The target was holo-[acyl-carrier-protein] synthase from a Clostridiaceae bacterium.

Target sequence: MAVYSGIDTIRVSRIDALYKRRGPEFLSRIYTPEEMRYCQSKAKGMMESLAARFAAKEAVSKALGTGIWQRGVRFTDIEIVMEQDGRPTVSLSRGAHQVFLELGGHSISVSMTHDGDMAMAVCVIEYLASDKDGGLF

Starting nanobody, numbered sequentially along the chain: EVQLVESGGGLVQAGGSLRLSCVASGINLGDHLNAWYRQPPGNERDWVATIWGSTTYYADSVKGRFTVSRDNAKNTLYLQMNSLEPEDTATYYCWDLKSKIWGQGTLVTVSS

Modelled complex:
Amino acid sequence: MAVYSGIDTIRVSRIDALYKRRGPEFLSRIYTPEEMRYCQSKAKGMMESLAARFAAKEAVSKALGTGIWQRGVRFTDIEIVMEQDGRPTVSLSRGAHQVFLELGGHSISVSMTHDGDMAMAVCVIEYLASDKDGGLF
Amino acid sequence: EVQLVESGGGLVQAGGSLRLSCVASGINLGDHLNAWYRQPPGNERDWVATIWGSTTYYADSVKGRFTVSRDNAKNTLYLQMNSLEPEDTATYYCWDLKSKIWGQGTLVTVSS
């Protein structure tokens, strides 16, 4: 069993500037419709919620070890889903899900926060080691 | 089949007003995110305004002059454009988040 992590930070003001410059069509390339709907429901906290999810998607891509799919990961393949108690979970689809499975991913966990203009997220992925490797690194 | 059809464009003198319409078919606009964009001649599409539920957002260049609204009974998105300037000359497009479909565009020309 191996554990890999990713962390990312972003300024909320950078997400706000992207929205003001490029509008919602550009954001729809980063966020799923459900993520956008959830963030809108936060009213005053919308930009903080979007920024936290951006950081979370980046953190997940780092924990997957693939990093940049187009430079980059397809951001909409990594969906942050909120539980009823307010805890975030990760739903992977398409390319991100395929990478997770190919690497032997067992579990994935994410946490997000923001303070002032800073949003931050961490992702931890637990990977199964093969028997052939005998627990080697 | 989902379609968005813009209308209401035309030639107007600076300082004038126009109201654009975008009629949706094959999908209900509802309280989803809809937006107006514009593409000036020889340039890329720029965001203009968004309506999302009951909340509206505007690009800095149009704040105070343009108003986005939606009439769900007519399944129509509107853009009221006042105090038009030559820099507002563009093809205007509506966009729907749920379908990710663009309309065909309606040309607005503002003469000085």
């Amino acid at each position: 069993m191996a554990v890999y992590s990713g962390i990312d930070t972003i300024r909320v003001s950078r997400i706000d500037a992207l929205y003001k410059r490029r509008g919602p069509e550009f954001l729809s390339r980063i966020y799923t419709p459900e993520e956008m709907r959830y963030c809108q429901s936060k009213a005053k906290g919308m930009m903080e919620s979007l920024a936290a999810r951006f950081a979370a998607k980046e953190a997940v891509s780092k924990a997957l070890g693939t990093g940049i799919w187009q430079r980059g990961v397809r951001f909409t393949d990594i969906e942050i889903v909120m539980e009823q108690d307010g805890r975030p979970t990760v739903s992977l689809s398409r390319g991100a899900h395929q990478v997770f499975l190919e690497l032997g991913g067992h579990s994935i966990s994410v946490s997000m926060t923001h303070d002032g203009d800073m949003a931050m997220a961490v992702c931890v992925i637990e990977y199964l080691a093969s028997d052939k490797d005998g627990g080697l690194f | 089949e989902v379609q968005l059809v813009e209308s209401g464009g035309g030639l107007v003198q600076a300082g004038g007003s126009l109201r654009l319409s975008c009629v949706a078919s094959g999908i209900n606009l509802g309280d989803h995110l809809n937006a107006w964009y514009r593409q000036p001649p020889g340039n890329e599409r720029d965001w203009v305004a968004t309506i999302w539920g009951s909340t509206t957002y505007y690009a800095d260049s149009v704040k105070g002059r343009f108003t986005v609204s939606r009439d769900n009974a007519k399944n129509t998105l509107y853009l009221q454009m006042n105090s038009l300037e030559p820099e507002d000359t563009a093809t205007y497009y509506c966009w729907d988040l749920k379908s990710k479909i663009w309309g065909q565009g309606t040309l607005v020309t503002v003469s000085s």

Every structure and change in binding described here came from a computational model's predictions, and none was observed in an experiment.

The first candidate was L33I/Y57T. In the binder, L33 of CDR1 rested on the target's P24, and Y57 of CDR2 lay against the target's Y19 and M46. The pair was predicted to stabilize the complex and became the working design. I33 reached M36 as well as P24, while T57 hydrogen-bonded to Y19, as the binder's T50 and W52 now did too. The smaller threonine may have let these neighbors gather around Y19, though neither swap was tested alone.

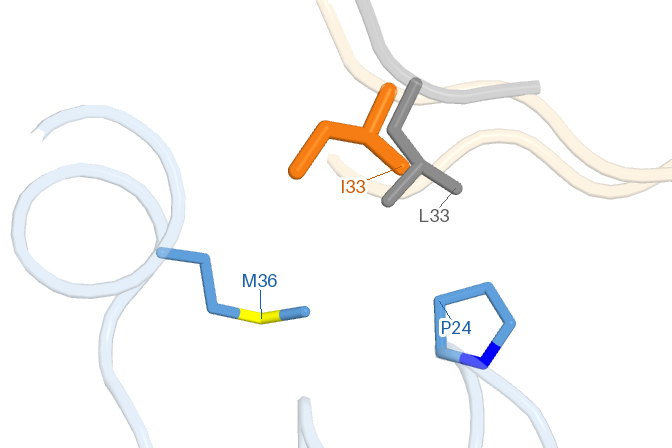
L33I beside the target's P24 and M36, with the old side chain in gray, the new one in orange and target residues in blue. Each close-up shows one of several predicted models, with close polar atoms joined by dashes; the text goes by what most predictions agree on, which may be fewer bonds.

D31N/W52V changed a CDR1 aspartate with no lasting target contact and a CDR2 tryptophan that spanned the target's Y19, M36, Q40 and M46. The predicted effect was negative, and the pair was dropped. N31 stayed unengaged, and V52 kept only some packing on Q40, without the hydrogen bonds to Y19 and Q40. Valine probably replaced too little of what the tryptophan had supplied.

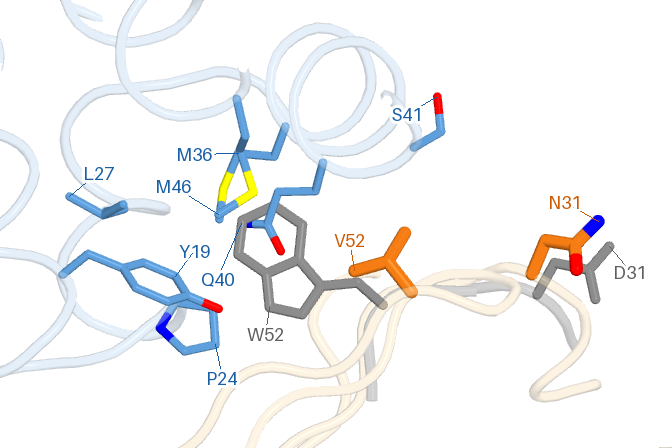
W52V, from D31N/W52V, with target residues including Y19, M36, Q40 and M46.

A35L enlarged a CDR1 alanine that touched the target's P24. It was predicted to be very harmful and was discarded. No reliable binding arrangement emerged, which suggested that the space beside the proline had room for little more than a methyl group.

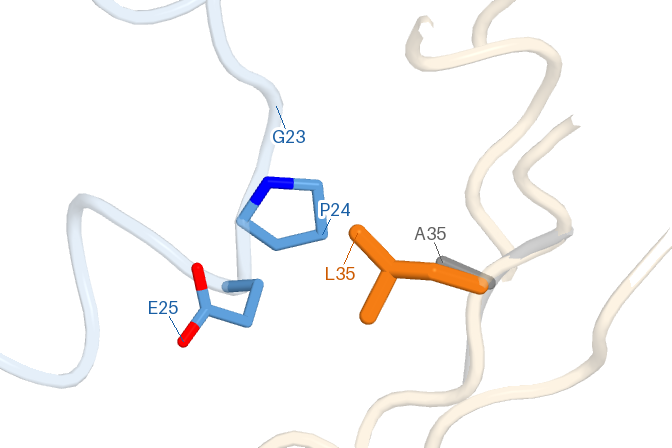
A35L laid onto the working design's pose, near the target's G23, P24 and E25.

In CDR3, W95 covered the target's P24, E25 and S28. Swapping it in W95H was predicted to destabilize the complex severely, so the tryptophan stayed. The variant could not be placed on the target with confidence. Histidine's smaller, more polar ring likely failed to provide the broad surface that this helix rested against.

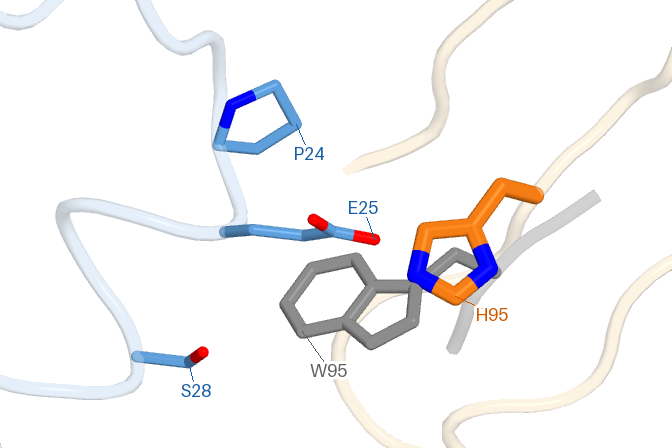
W95H with the target's P24, E25 and S28.

L97Y altered a CDR3 leucine whose only partner was the target's M36. This swap was predicted to be helpful and joined the working design. Y97 packed against P24, L27, S28, P33 and M36, and hydrogen-bonded to the backbone of L27, S28 and Y31. Tyrosine seemed well suited to the spot where a target helix gave way to a loop, with a ring to fill the hollow and a hydroxyl to meet the exposed backbone.

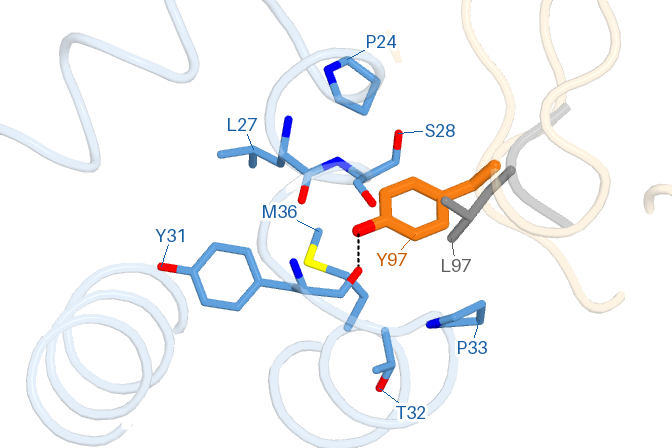
L97Y among target residues including P24, L27, S28, Y31, P33 and M36.

Next door, the binder's K98 leaned on the target's P33. K98Q was predicted to be harmless but no improvement, and it was not kept. Glutamine held the same contact, while the binder's W47 picked up the target's R22 and I33 slipped off P24. Touching P33 apparently did not require a positive charge.

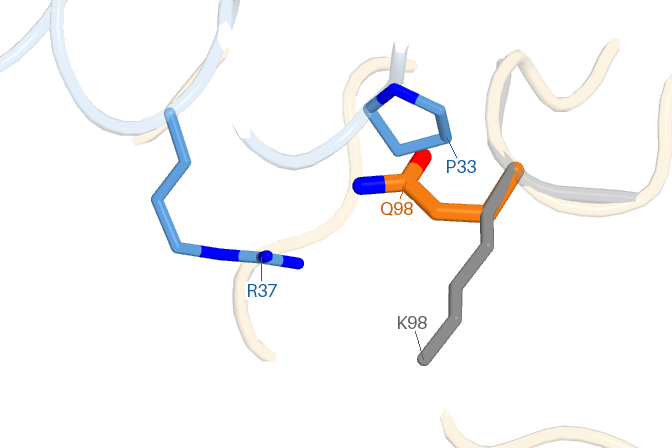
K98Q near the target's P33 and R37.

W95H/Y97R replaced both CDR3 aromatics, the tryptophan over the target's P24, E25 and S28 and the tyrosine lodged between P24 and M36. The predicted effect was strongly negative, and the candidate was set aside. The model found no convincing complex. Since W95H had done the same by itself, little could be learned about the arginine.

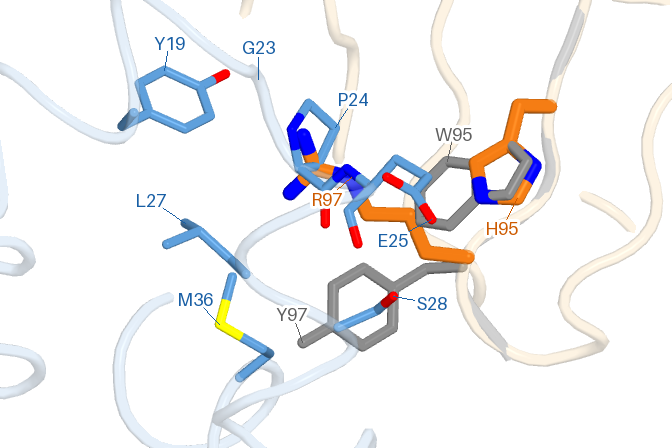
W95H/Y97R laid onto the working design's pose, with target residues including P24, E25, L27, S28 and M36.

W52I/K98E combined changes in CDR2 and CDR3, where W52 packed on the target's Y19, M36, Q40 and M46 and K98 touched P33. Together they were predicted to stabilize the complex, and both entered the working design. I52 settled against R37 and Q40, and E98 added a salt bridge to R37 while retaining P33. The binder's I33 lost touch with P24. Pairing an acid with the arginine was a plausible source of the gain, and isoleucine may have packed better there than the shorter valine, but the two contributions were not separated.

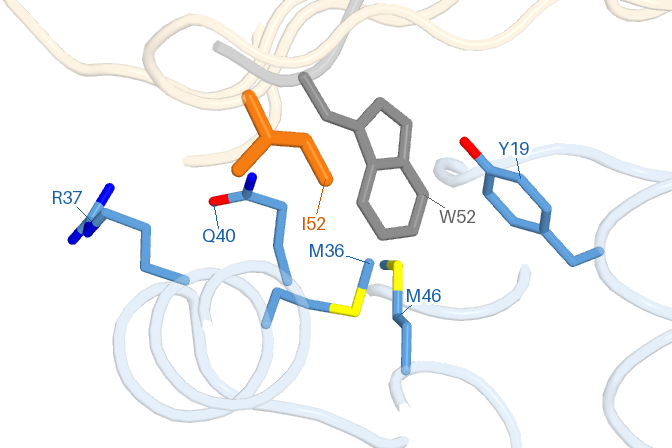
W52I with the target's Y19, M36, R37, Q40 and M46.

In the working design, the backbone of D31 now hydrogen-bonded to the target's R37, and T55 in CDR2 packed on and hydrogen-bonded to Q40. D31G/T55N was predicted to leave binding about the same and was not adopted. Glycine preserved the backbone bond, which needed no side chain. N55 still lay on Q40 without the hydrogen bond, so that bond probably added little.

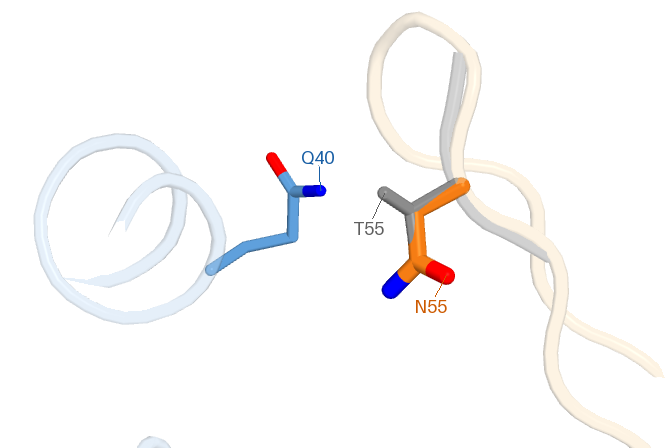
T55N beside the target's Q40.

I52F/E98L changed the isoleucine lying on the target's R37 and Q40 and the glutamate paired with R37. The model predicted a harmful effect, and the working design stood. F52 reached toward Y19, Q40 and M46, much as tryptophan had, while L98 kept only P33 and the binder's T55 came away from Q40. Neither new side chain engaged R37, which may have accounted for the decline.

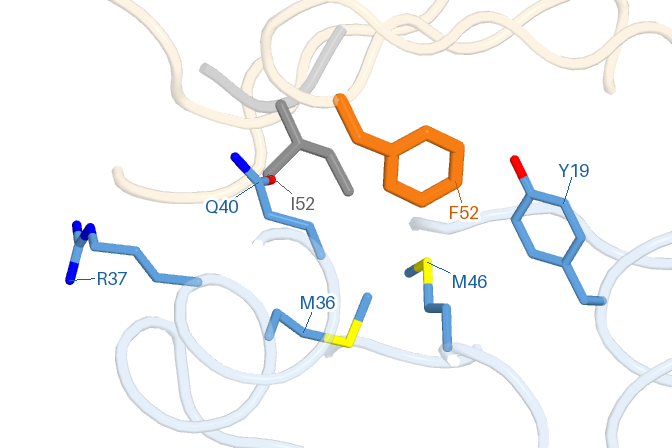
I52F with the target's Y19, M36, R37, Q40 and M46.

A35Y/Y97F put a ring on the alanine facing the target's P24 and removed the hydroxyl from the tyrosine bonded to the backbone of L27 and Y31. It was predicted to destabilize the complex greatly and was rejected. Y35 still touched P24, but the binder's framework loosened: Y37 lost its bond to the R22 backbone, and W47 left K20 and G23. F97 made no hydrogen bonds. As with leucine, bulk at position 35 likely pushed the surfaces apart, here on top of the missing hydroxyl.

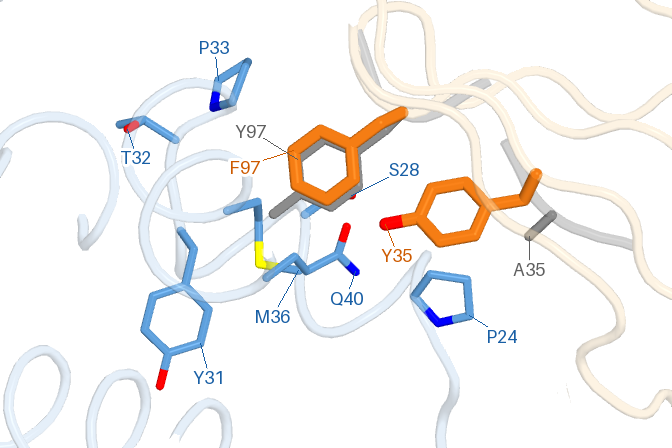
A35Y/Y97F with target residues including P24, S28, Y31, P33 and M36.

W95A cut the binder's tryptophan over the target's P24, E25 and S28 back to a methyl group. The predicted effect was sharply negative, and the swap went no further. As with histidine, no dependable pose was found, strengthening the inference that the large indole ring was a foundation of the interface.

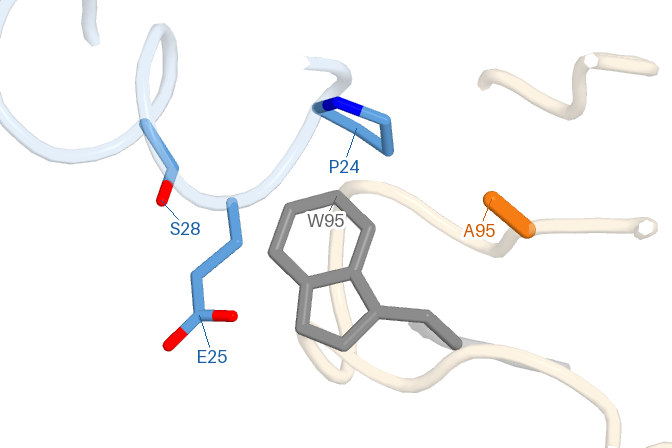
W95A with the target's P24, E25 and S28.

T50 in CDR2 hydrogen-bonded to the target's Y19 and packed on P24. T50V, which traded its hydroxyl for a methyl, was predicted to be essentially neutral, and threonine remained. Valine kept P24 but gave up the bond, while the binder's A35 lost P24 and W47 lost Y19 and K20. The contacts did not explain why these losses cost nothing, though the similar shapes of valine and threonine may have helped.

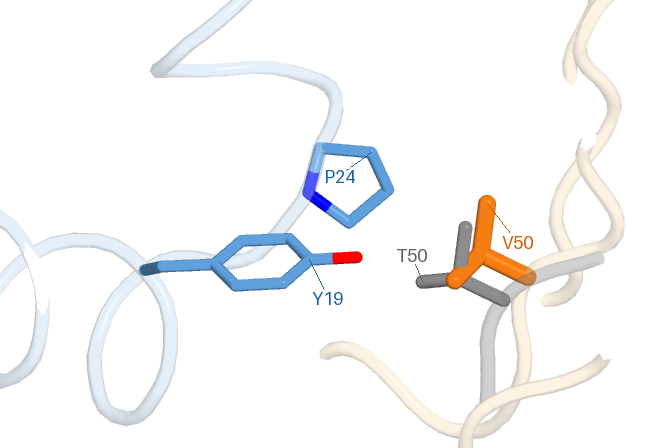
T50V with the target's Y19 and P24.

I33T placed a smaller, polar residue where the binder's isoleucine touched the target's M36. This was predicted to be harmful and was not retained. T33 contacted P24 instead, and the binder's I52 shifted from R37 to M46. A longer nonpolar side chain probably made a better partner for the methionine.

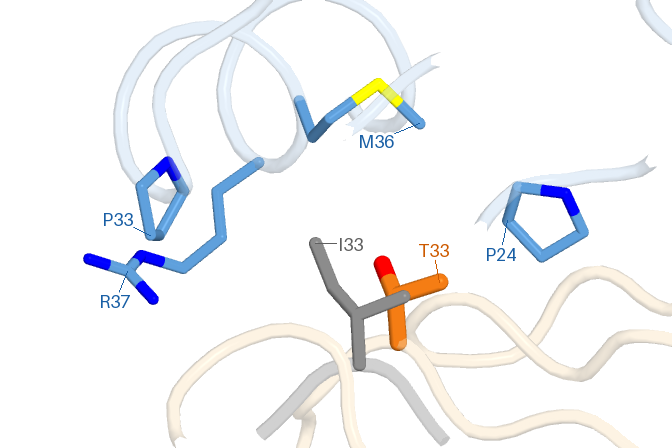
I33T near the target's P24, P33, M36 and R37.

Y97N/E98M exchanged the tyrosine bonded to the target's backbone and the glutamate bridged to R37. The pair was predicted to be highly destabilizing and was abandoned. N97 only grazed P33, and M98 touched that proline with no charge to offer R37. The binder's I52 and T55 also lost packing on R37 and Q40, respectively. Emptying the tyrosine's hollow and breaking the salt bridge probably both contributed.

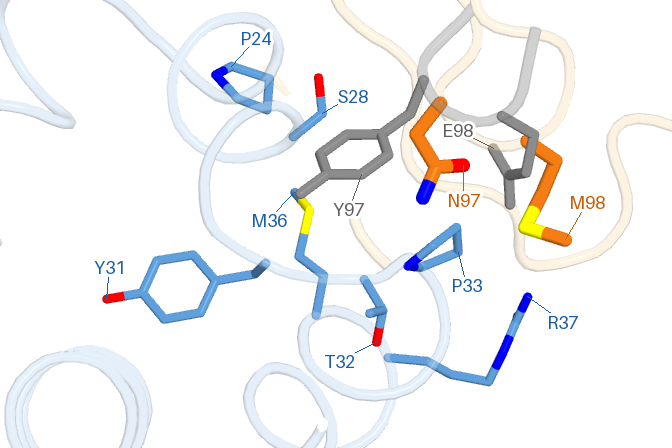
Y97N/E98M with target residues including P24, S28, Y31, P33, M36 and R37.

H32N/Y97F involved a CDR1 histidine that just brushed the target's R37, along with the tyrosine bonded to the backbone of L27 and Y31. Its predicted effect was negative, so neither swap was taken up. N32 remained as marginal as histidine. F97 packed against L27, S28, T32, P33 and M36 but could not form the hydrogen bonds, making the hydroxyl the likeliest loss. The decline was milder than with A35Y/Y97F, consistent with an extra penalty for bulk at position 35.

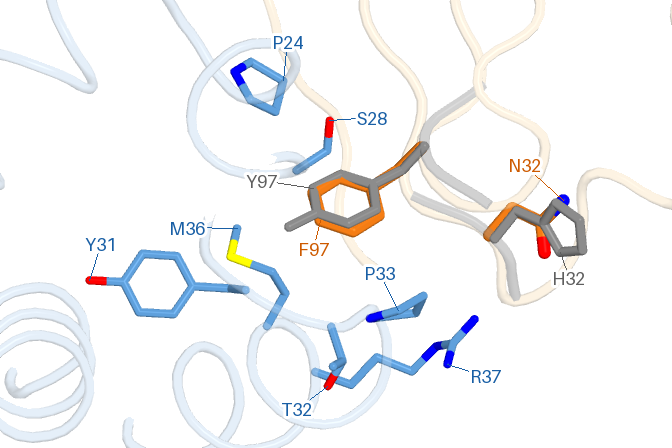
H32N/Y97F with target residues including P24, S28, Y31, T32, P33, M36 and R37.

D31G/S99A trimmed the aspartate whose backbone met the target's R37 and a CDR3 serine with no persistent contact. It was predicted to be harmless, with no gain, and the working design was unchanged. G31 again held the backbone bond, A99 stayed out of contact, and the binder's K100 gained a bond to the backbone of the target's S28. Neither original side chain appeared important.

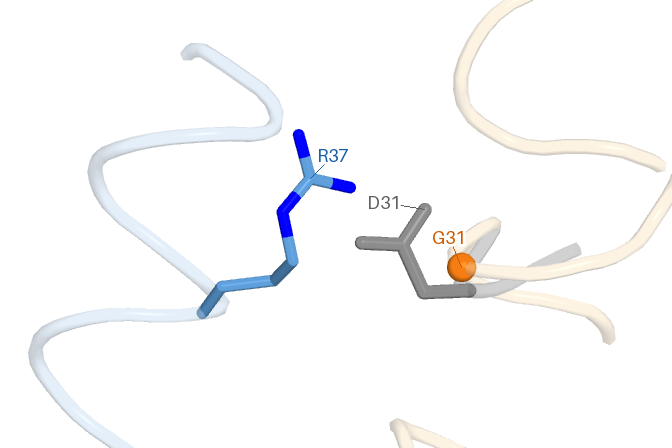
D31G beside the target's R37.

Y97E/E98R put an acid in place of the tyrosine between the target's P24 and M36, and a base in place of the glutamate facing R37. The predicted harm was large, and the candidate was dropped. E97 retained only P33, and R98 found no stable partner. Glutamate was probably a poor match for the largely nonpolar hollow, while arginine would be expected to repel R37.

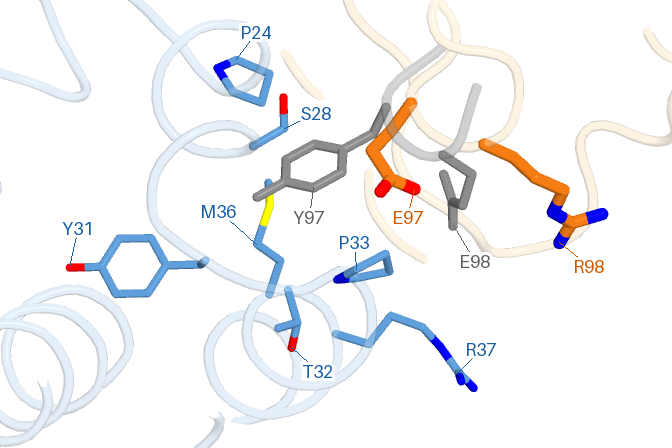
Y97E/E98R with target residues including P24, S28, Y31, P33, M36 and R37.

The best design overall carried L33I/W52I/Y57T/L97Y/K98E. It was predicted to bind far better than the starting nanobody, and its interface was modelled with confidence.

Its sequence was: EVQLVESGGGLVQAGGSLRLSCVASGINLGDHINAWYRQPPGNERDWVATIIGSTTTYADSVKGRFTVSRDNAKNTLYLQMNSLEPEDTATYYCWDYESKIWGQGTLVTVSS

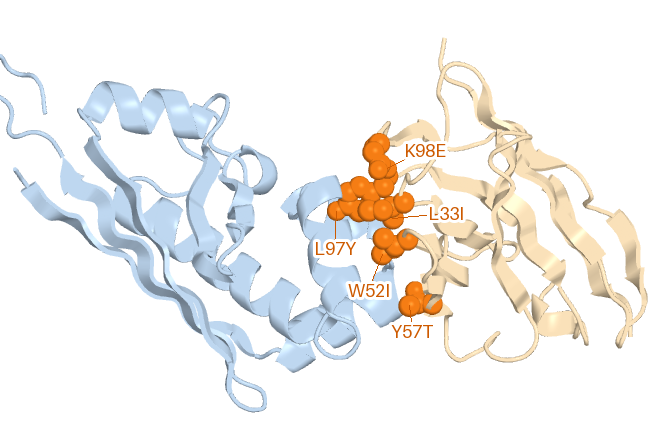
The whole final complex, with the target in pale blue, the binder in pale orange and the side chains that differ from the start as orange spheres.

The predictions favored a binder that fitted closely around the target's P24 and E25, with a broad tryptophan at position 95 and a small alanine at 35. Framework residues Y37, W47 and W102 completed that surface, though they were never varied. At binder position 97, the preference was for tyrosine, whose ring packed among the target's P24, S28, P33 and M36 while its hydroxyl could reach the backbone of L27 and Y31. A nonpolar isoleucine at 33 suited the target's M36.

Toward the target's R37 and Q40, the predictions favored glutamate at 98 together with isoleucine at 52. Threonine at 57, introduced alongside I33, offered a hydrogen bond to the target's Y19. Binder positions 31, 50, 55 and 99 tolerated the modest swaps tried. The changes to avoid were enlarging position 35, shrinking 95, making 33 small and polar, taking the ring or hydroxyl from 97, and leaving the target's R37 without its acidic partner.